# Mutating a nanobody against a bacterial hydrolase

The target is a bacterial hydrolase, or possibly one domain of it: MMGKPQLEKIIQIPADTVLLEGSLVLPDRTEGLVAFAHGSGSSRFSPRNNFVARQLNQAGIGTLLLDLLTGLEDTRYETRFDIDLLAARLLQVTYWLQEQPDTRQLMFGYFGASTGAAAALKAAAARATLIRAVVSRGDVLI

The starting nanobody, numbered sequentially rather than by an antibody scheme: DVQLQESGGGLVQAGGSLRLSCAASGSLLDYLLTGWWRQAPGKEREFVARISFDGYIRLADSVKGRFTISIDSAENTLALQMNRLKPEDTAVYYCFALNRRLYWGQGTQVTVSS

A model of the two together, with the target as the first chain:
């Protein structure tokens, strides 16, 4: 089967009472999806995370770059470091992906940076049979 | 899905104590976050306390040092021990549990008289 161009979709993902924004790229015939947990003070627009995501896409791996907090939540210092909230958000996003036609059959993994790495590891530990891999850049936090 | 039922509310004098309990239909240790919010008359719900699946606790600044949250795994109940109660603690207290969705109990009234 021929591959098609990798198209970025901007999506909104419900998590409780908020909508989280994300950039989804699904290479043709992908079997896996990596959701990115950005670090404190960063966003789905992180240049380093976007570079990693493009490398994964070229290797045939789907990616979701998302904001774990709304703009209003991100203005609060203590919320940016609330690792348990961030981990819960990652899992709620993953549950939502399990319900979507385009992603429900994919294997899920996380990529985390800084505080995002801590959140990704906690989320994966909570649901180890759902989250197949966790990769962290810098891996100094956990 | 999940059913949550609060108990232990009531009327207490300032400086007193109450212990709230929340019974859940599933194992509380399977939820990502469990905890308590409260709502005073005419105000929005405000966060009180929560405990994560791996045991980390967060308390609102207004209750630190006075309230303690815990899970009794043998009874499968979430507890909120409230000490040194103040009139401003008067509210309906709601238990919550979070996994795929956010579930709320129906609430229990706590009234603290001066």
């Amino acid at each position: 089967m021929m591959g098609k161009p990798q198209l970025e979709k901007i999506i909104q993902i419900p998590a409780d009472t908020v909508l989280l924004e994300g950039s989804l790229v699904l290479p043709d015939r992908t079997e896996g999806l990596v959701a990115f947990a950005h670090g404190s003070g960063s966003s789905r627009f992180s240049p380093r995370n976007n570079f990693v995501a493009r490398q994964l896409n070229q290797a045939g791996i789907g990616t979701l770059l998302l904001d774990l907090l709304t703009g209003l939540e991100d203005t609060r210092y203590e919320t940016r470091f609330d690792i348990d909230l961030l981990a819960a958000r990652l899992l709620q996003v993953t549950y939502w992906l399990q319900e979507q036609p385009d992603t429900r059959q994919l294997m899920f993994g996380y990529f985390g940076a800084s505080t995002g790495a801590a959140a990704a590891l906690k989320a994966a530990a909570a649901r180890a049979t759902l989250i197949r891999a966790v990769v962290s850049r810098g891996d100094v936090l956990i | 899905d999940v059913q949550l039922q609060e108990s232990g509310g009531g009327l207490v004098q300032a400086g007193g104590s109450l212990r709230l309990s929340c019974a859940a239909s599933g194992s509380l240790l399977d939820y990502l976050l469990t905890g308590w919010w409260r709502q005073a008359p005419g105000k929005e719900r405000e966060f009180v306390a929560r405990i994560s699946f791996d045991g980390y606790i967060r308390l609102a600044d207004s209750v630190k040092g006075r309230f303690t949250i815990s899970i009794d795994s043998a009874e499968n109940t979430l507890a909120l021990q409230m000490n040194r109660l103040k009139p401003e603690d008067t509210a309906v207290y709601y238990c919550f549990a979070l996994n795929r969705r956010l579930y709320w109990g129906q609430g229990t009234q706590v009234t603290v008289s001066s």

Every structure and effect described here is computed from a predicted model of the interface, not measured.

Mutant 1. R50Q, in the nanobody's CDR2, gives a predicted loss against the starting design, which serves as the parent. A long, positive side chain becomes a shorter, neutral amide. Neither version docks reliably on the target, so contacts cannot explain the result, and the parent stays.

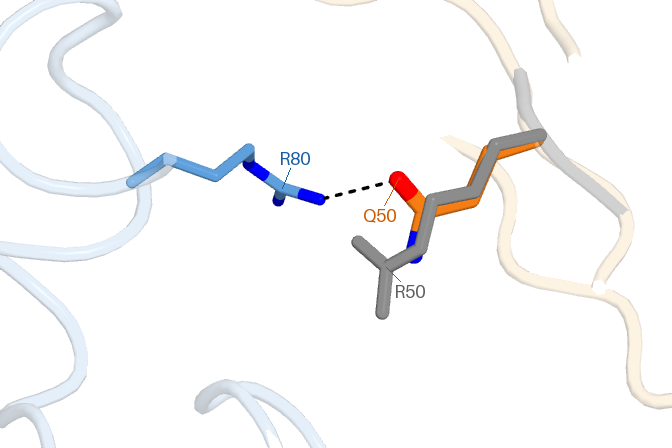
R50Q near target R80, with the old binder laid onto the new pose, the old side chain in gray, the new one in orange and the target in blue. Dashes in these pictures mark polar contacts in a single prediction; the discussion ignores those that don't recur across predictions.

Mutant 2. With F53Y/Y56T, predicted binding is reduced. One CDR2 ring gains a hydroxyl, while another gives way to a small polar side chain. The nanobody's placement remains uncertain, and neither mutation can be singled out. Both are dropped.

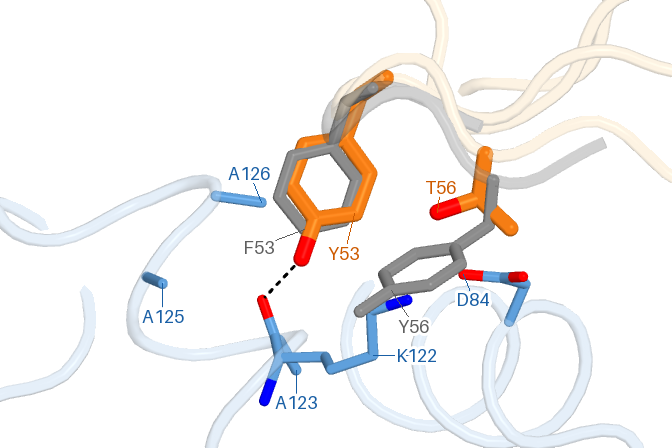
F53Y/Y56T with target D84, K122, A123, A125 and A126.

Mutant 3. L33D/N99R lowers predicted affinity. It puts a negative charge in place of a hydrophobic CDR1 residue and adds a positive charge to CDR3. There is still no dependable pose from which to read a cause, and the starting design remains the parent.

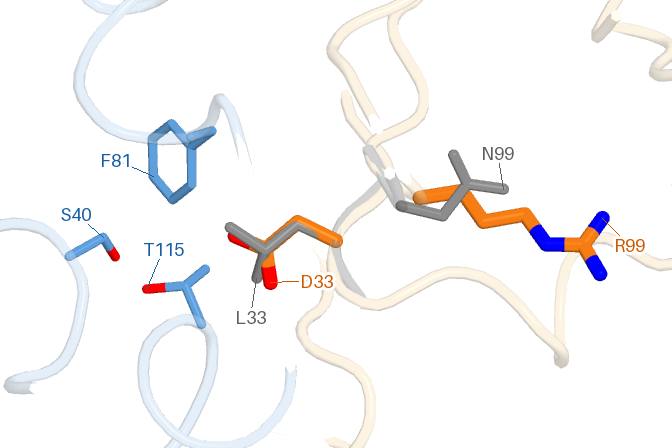
L33D/N99R with target S40, F81 and T115, the old binder laid onto the new pose.

Mutant 4. N99Q/R100L brings a predicted loss. In CDR3, an amide grows by one carbon and its neighbor trades a positive charge for a hydrocarbon side chain. The complex is again too uncertain to interpret, and the pair is discarded.

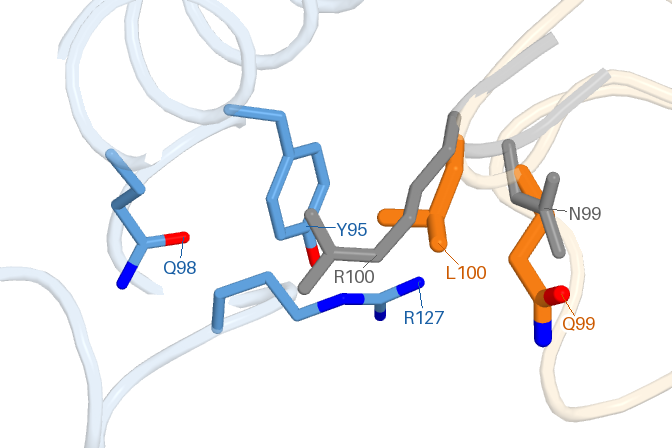
N99Q/R100L with target Y95, Q98 and R127.

Mutant 5. R58K/N99E brings a predicted gain, and the nanobody now settles into a credible pose. K58 in CDR2 forms a salt bridge with target D82. E99 in CDR3 makes a hydrogen bond to target Y95 and a salt bridge with target R127. Each new side chain meets an opposite charge, so either or both may be responsible. This mutant becomes the parent.

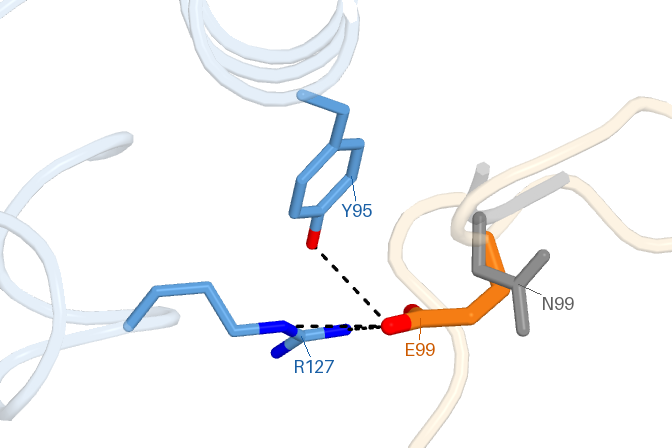
N99E with target Y95 and R127.

Mutant 6. With L32F/R101H, predicted affinity is much higher. In CDR1, L32 rests against target A88, L91 and R127, whereas F32 covers target D84, A87, A88, L91 and A126. Small alanines on these helices plausibly leave room for a broad ring to lie beside the target's leucine. Position 101 in CDR3 only grazes target Q92, before and after, and nanobody S52 loses its contact with target D84. The contacts point toward F32, though this pair does not isolate it. Both mutations are carried forward.

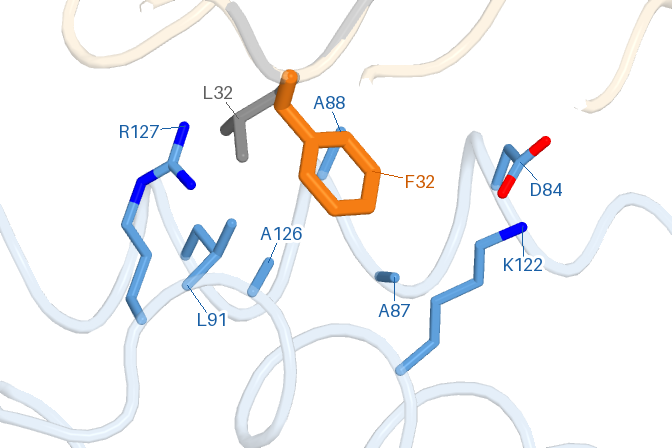
L32F among target D84, A87, A88, L91, K122, A126 and R127.

Mutant 7. D54S/R100W causes a large predicted loss. In the parent, D54 in CDR2 forms a salt bridge with target K122, although it also lies near the like charge of target D84. R100 in CDR3 lies against target Y95, pairs with target E99 and makes a backbone hydrogen bond to target Q92. The mutant has no reliable pose, perhaps because two salt bridges disappear together. The parent is retained.

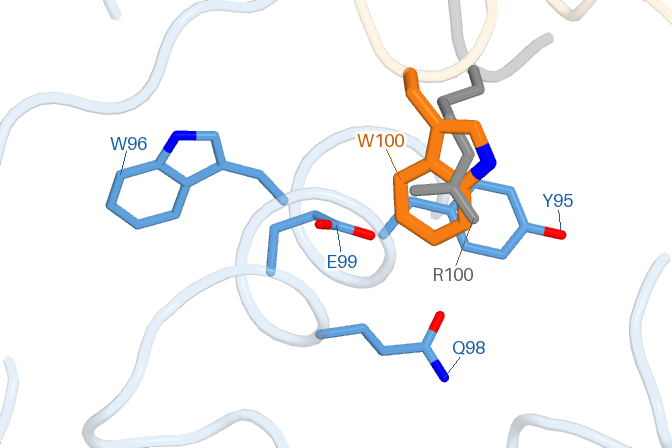
R100W with target Y95, W96, Q98 and E99.

Mutant 8. L102T improves predicted binding. The CDR3 leucine merely brushes target T17, while the smaller threonine makes a hydrogen bond to target D16. A hydroxyl seems to suit this polar loop better than a hydrocarbon does. Elsewhere, nanobody L98 gains contact with target A88, and the K58 salt bridge to target D82, seen earlier in mutant 5, returns. Part of the benefit may therefore be indirect. T102 joins the parent.

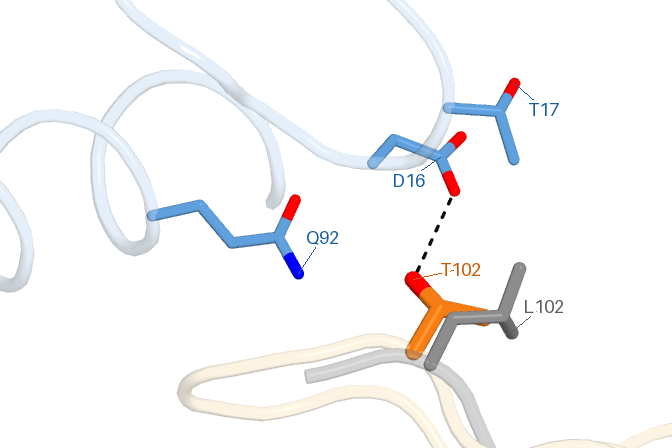
L102T beside target D16, T17 and Q92.

Mutant 9. For E99D/T102I, predicted affinity is lower. Nanobody D99, though shorter, keeps the glutamate's interactions with target Q92, Y95 and R127. I102 has no hydroxyl to offer target D16 and only skims that residue and Q92, while nanobody L98 loses contact with target A88. The missing hydrogen bond is the more visible explanation, but a cost from the shorter acid cannot be excluded. Neither mutation is kept.

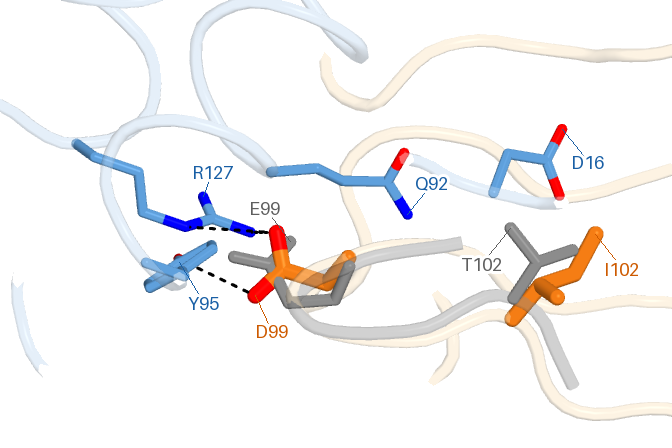
E99D/T102I with target D16, Q92, Y95 and R127.

Mutant 10. F32L/L98V reduces predicted binding. Leucine at 32 still meets target A88 and L91 and picks up R127, but gives up A87, K122 and A126. In CDR3, valine hardly reaches target A88 and Q92, against which L98 fits closely. Nanobody S52 gains contact with target D84, while D54 moves near that same negative charge. Two smaller side chains probably cover the helical surface less fully, and the parent stands.

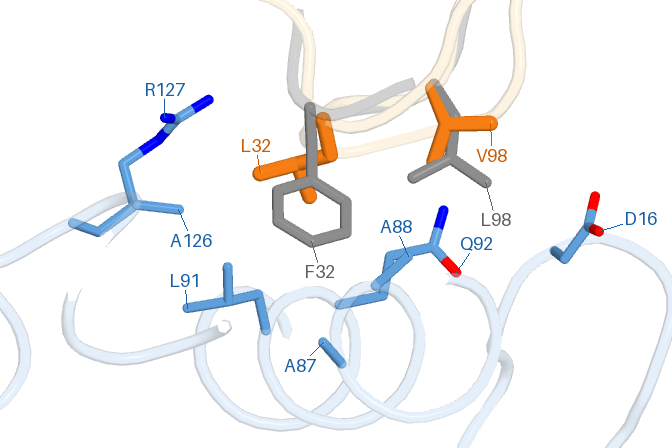
F32L/L98V with target D16, A87, A88, L91, Q92, A126 and R127.

Mutant 11. E99V produces a large predicted loss. The nanobody's glutamate forms a salt bridge with target R127, both packs against and hydrogen-bonds to target Y95, and has a backbone hydrogen bond to target Q92. Valine retains only glancing contact with Y95 and R127, and neighboring nanobody L98 comes away from target Q92. This single mutation shows that position 99 matters in its own right, probably because its carboxylate anchors CDR3. The glutamate stays.

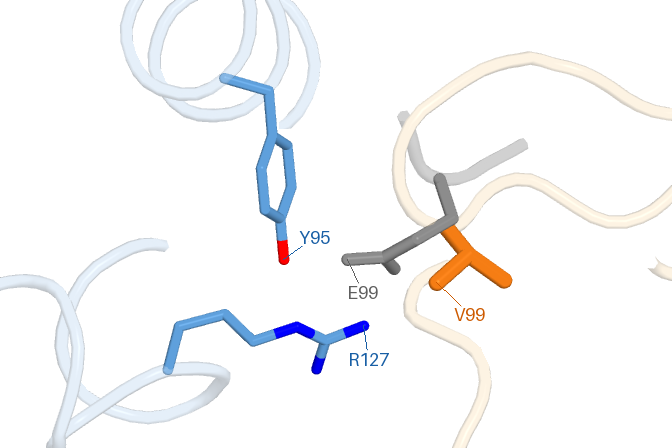
E99V beside target Y95 and R127.

Mutant 12. With L33G/R100D, predicted binding is sharply reduced. Glycine removes the CDR1 side chain that rests on target D84 and may loosen the loop. Aspartate replaces the arginine that contacts target Y95 and pairs with target E99, so an attraction could become a repulsion. The mutant cannot be placed with confidence, which leaves both explanations tentative. It is set aside.

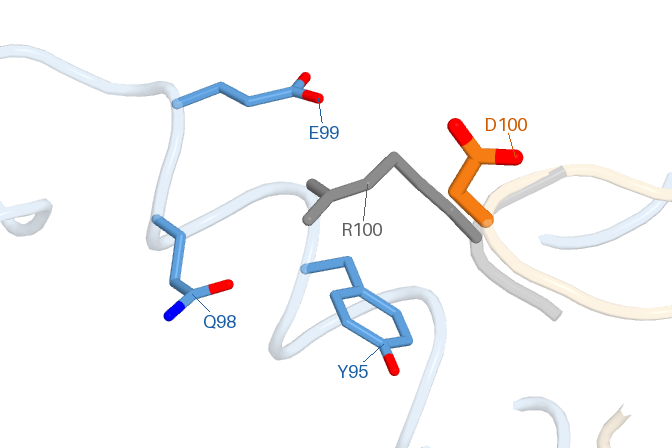
R100D with target Y95, Q98 and E99, the mutant laid onto the parent's pose.

Mutant 13. D54L/L98S results in a predicted loss. L54 gives up the salt bridge to target K122 and finds no stable partner, and nanobody F32 and F53 also lose contact with that lysine. S98 makes a hydrogen bond to target Q92 in place of leucine's packing against A88 and Q92. Nanobody L33 shifts from target D84 to A88, and nanobody S52 meets D84. The new contacts apparently fail to repay the lost charge pair and packing, so the parent is kept.

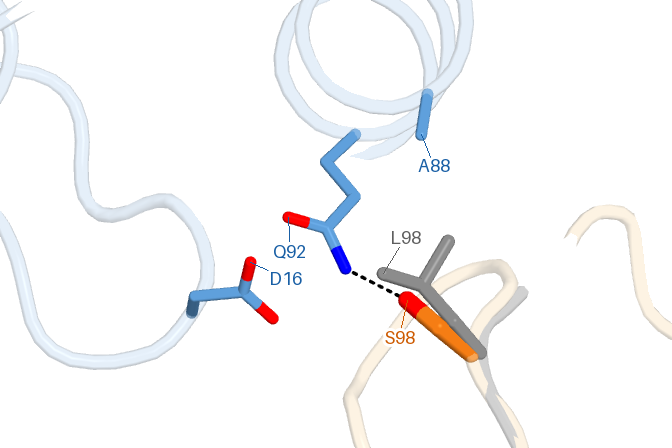
L98S with target D16, A88 and Q92.

Mutant 14. Y31P/F32R makes predicted affinity much lower. Nanobody Y31 has only marginal contact with target R127, but proline could distort the CDR1 backbone. Arginine at 32 brings a charge to the largely nonpolar patch of target A87, A88, L91 and A126, close to the positive K122. Either change could explain why the mutant no longer docks convincingly, and both are rejected.

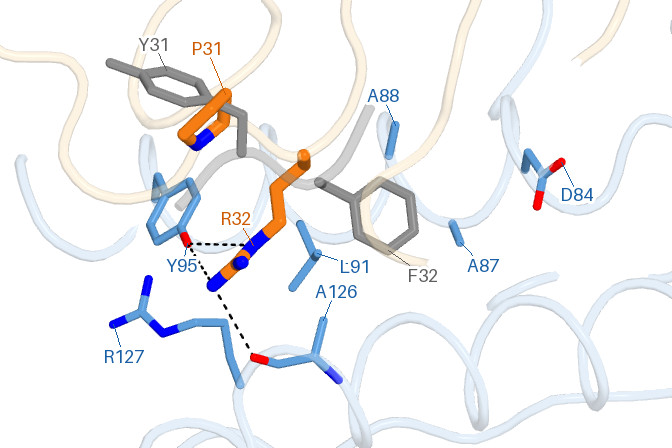
Y31P/F32R with target D84, A87, A88, L91, Y95, A126 and R127.

Mutant 15. F32Y leaves predicted binding essentially unchanged. The ring still covers target A87, A88, L91 and A126, though no longer K122, and the tyrosine adds packing and a hydrogen bond with target D84. In exchange, nanobody L33 loses contact with D84 and nanobody D54 comes near its like charge. These effects may cancel, suggesting that the ring matters more than the hydroxyl. The parent keeps F32.

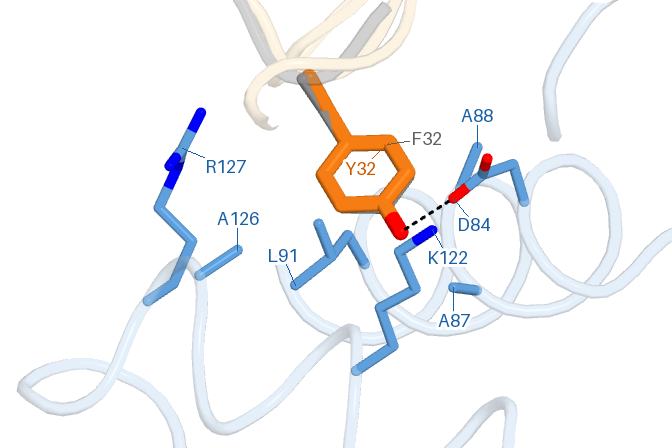
F32Y among target D84, A87, A88, L91, K122, A126 and R127.

Mutant 16. R100I leads to a large predicted loss. Isoleucine still lies against target Y95 but cannot form the salt bridge to target E99, and nanobody L98 loses its packing with target Q92. Here position 100 changes alone, and the result suggests that hydrophobic contact cannot stand in for arginine's charge and reach. That reading also fits mutants 7 and 12. R100 remains.

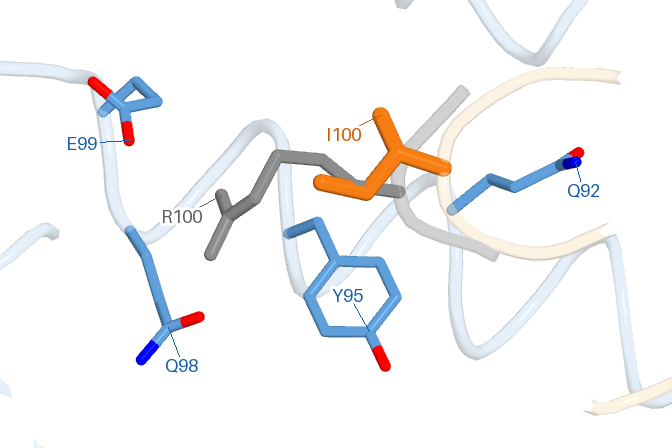
R100I with target Q92, Y95, Q98 and E99.

Mutant 17. With Y31M/Y56N, predicted binding is improved. M31, like the tyrosine before it, only grazes target R127. In CDR2, Y56 scarcely meets target D84 and K122, whereas the compact N56 makes a hydrogen bond to D84. Other nanobody residues adjust: L33 moves from target D84 to A88, F32 leaves target K122, D54 approaches target D84, and K58 rests against target D82 instead of forming a salt bridge with it. The new hydrogen bond is a plausible contributor, but neither mutation is tested alone. Both are kept.

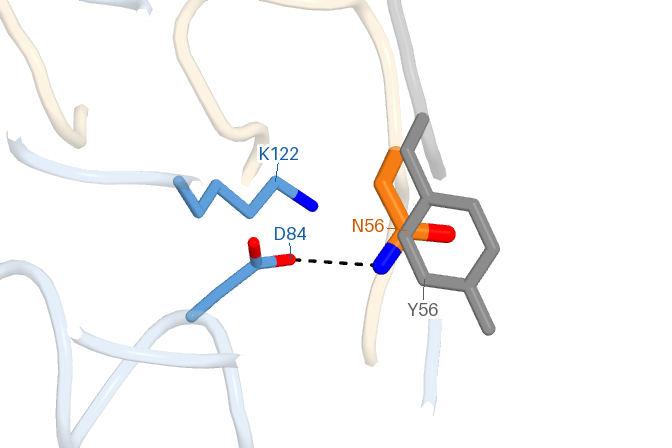
Y56N beside target D84 and K122.

Mutant 17 is the best design overall. It carries Y31M/L32F/Y56N/R58K/N99E/R101H/L102T and has a confidently modelled interface, with much higher predicted affinity than the start.

Its sequence: DVQLQESGGGLVQAGGSLRLSCAASGSLLDMFLTGWWRQAPGKEREFVARISFDGNIKLADSVKGRFTISIDSAENTLALQMNRLKPEDTAVYYCFALERHTYWGQGTQVTVSS

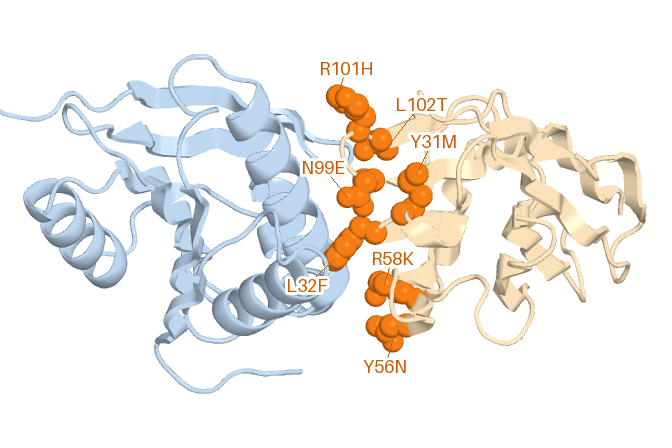
The final complex, with the target in pale blue, the nanobody in pale orange and the side chains that differ from the start as orange spheres.

Against this target, the predictions favor a hydrophobic center bordered by matched charges. Nanobody position 32 suits an aromatic ring, phenylalanine or tyrosine, over target A87, A88, L91 and A126, with nanobody L33 and L98 also meeting A88. In CDR3, the predictions favor glutamate at 99, facing target Y95 and R127, and arginine at 100, facing target Y95, Q98 and E99. These two have the clearest support, since a hydrophobic replacement of either alone gives a large predicted loss.

Around that center, small hydrogen-bond donors appear to suit the target's aspartates: T102 for target D16 and, less certainly, N56 for target D84. The final model also pairs nanobody R50, D54 and K58 with target D82, K122 and E78, respectively, and lays nanobody F53 against target K122 and A126, although their separate contributions in this pose are untested. The predictions argue against removing the charges at 99 and 100, or placing a hydrophobic side chain at 102. On the weaker evidence of paired mutations, they also discourage shrinking the side chains at 32, 33 and 98, removing the acid at 54, and introducing proline at 31 or arginine at 32.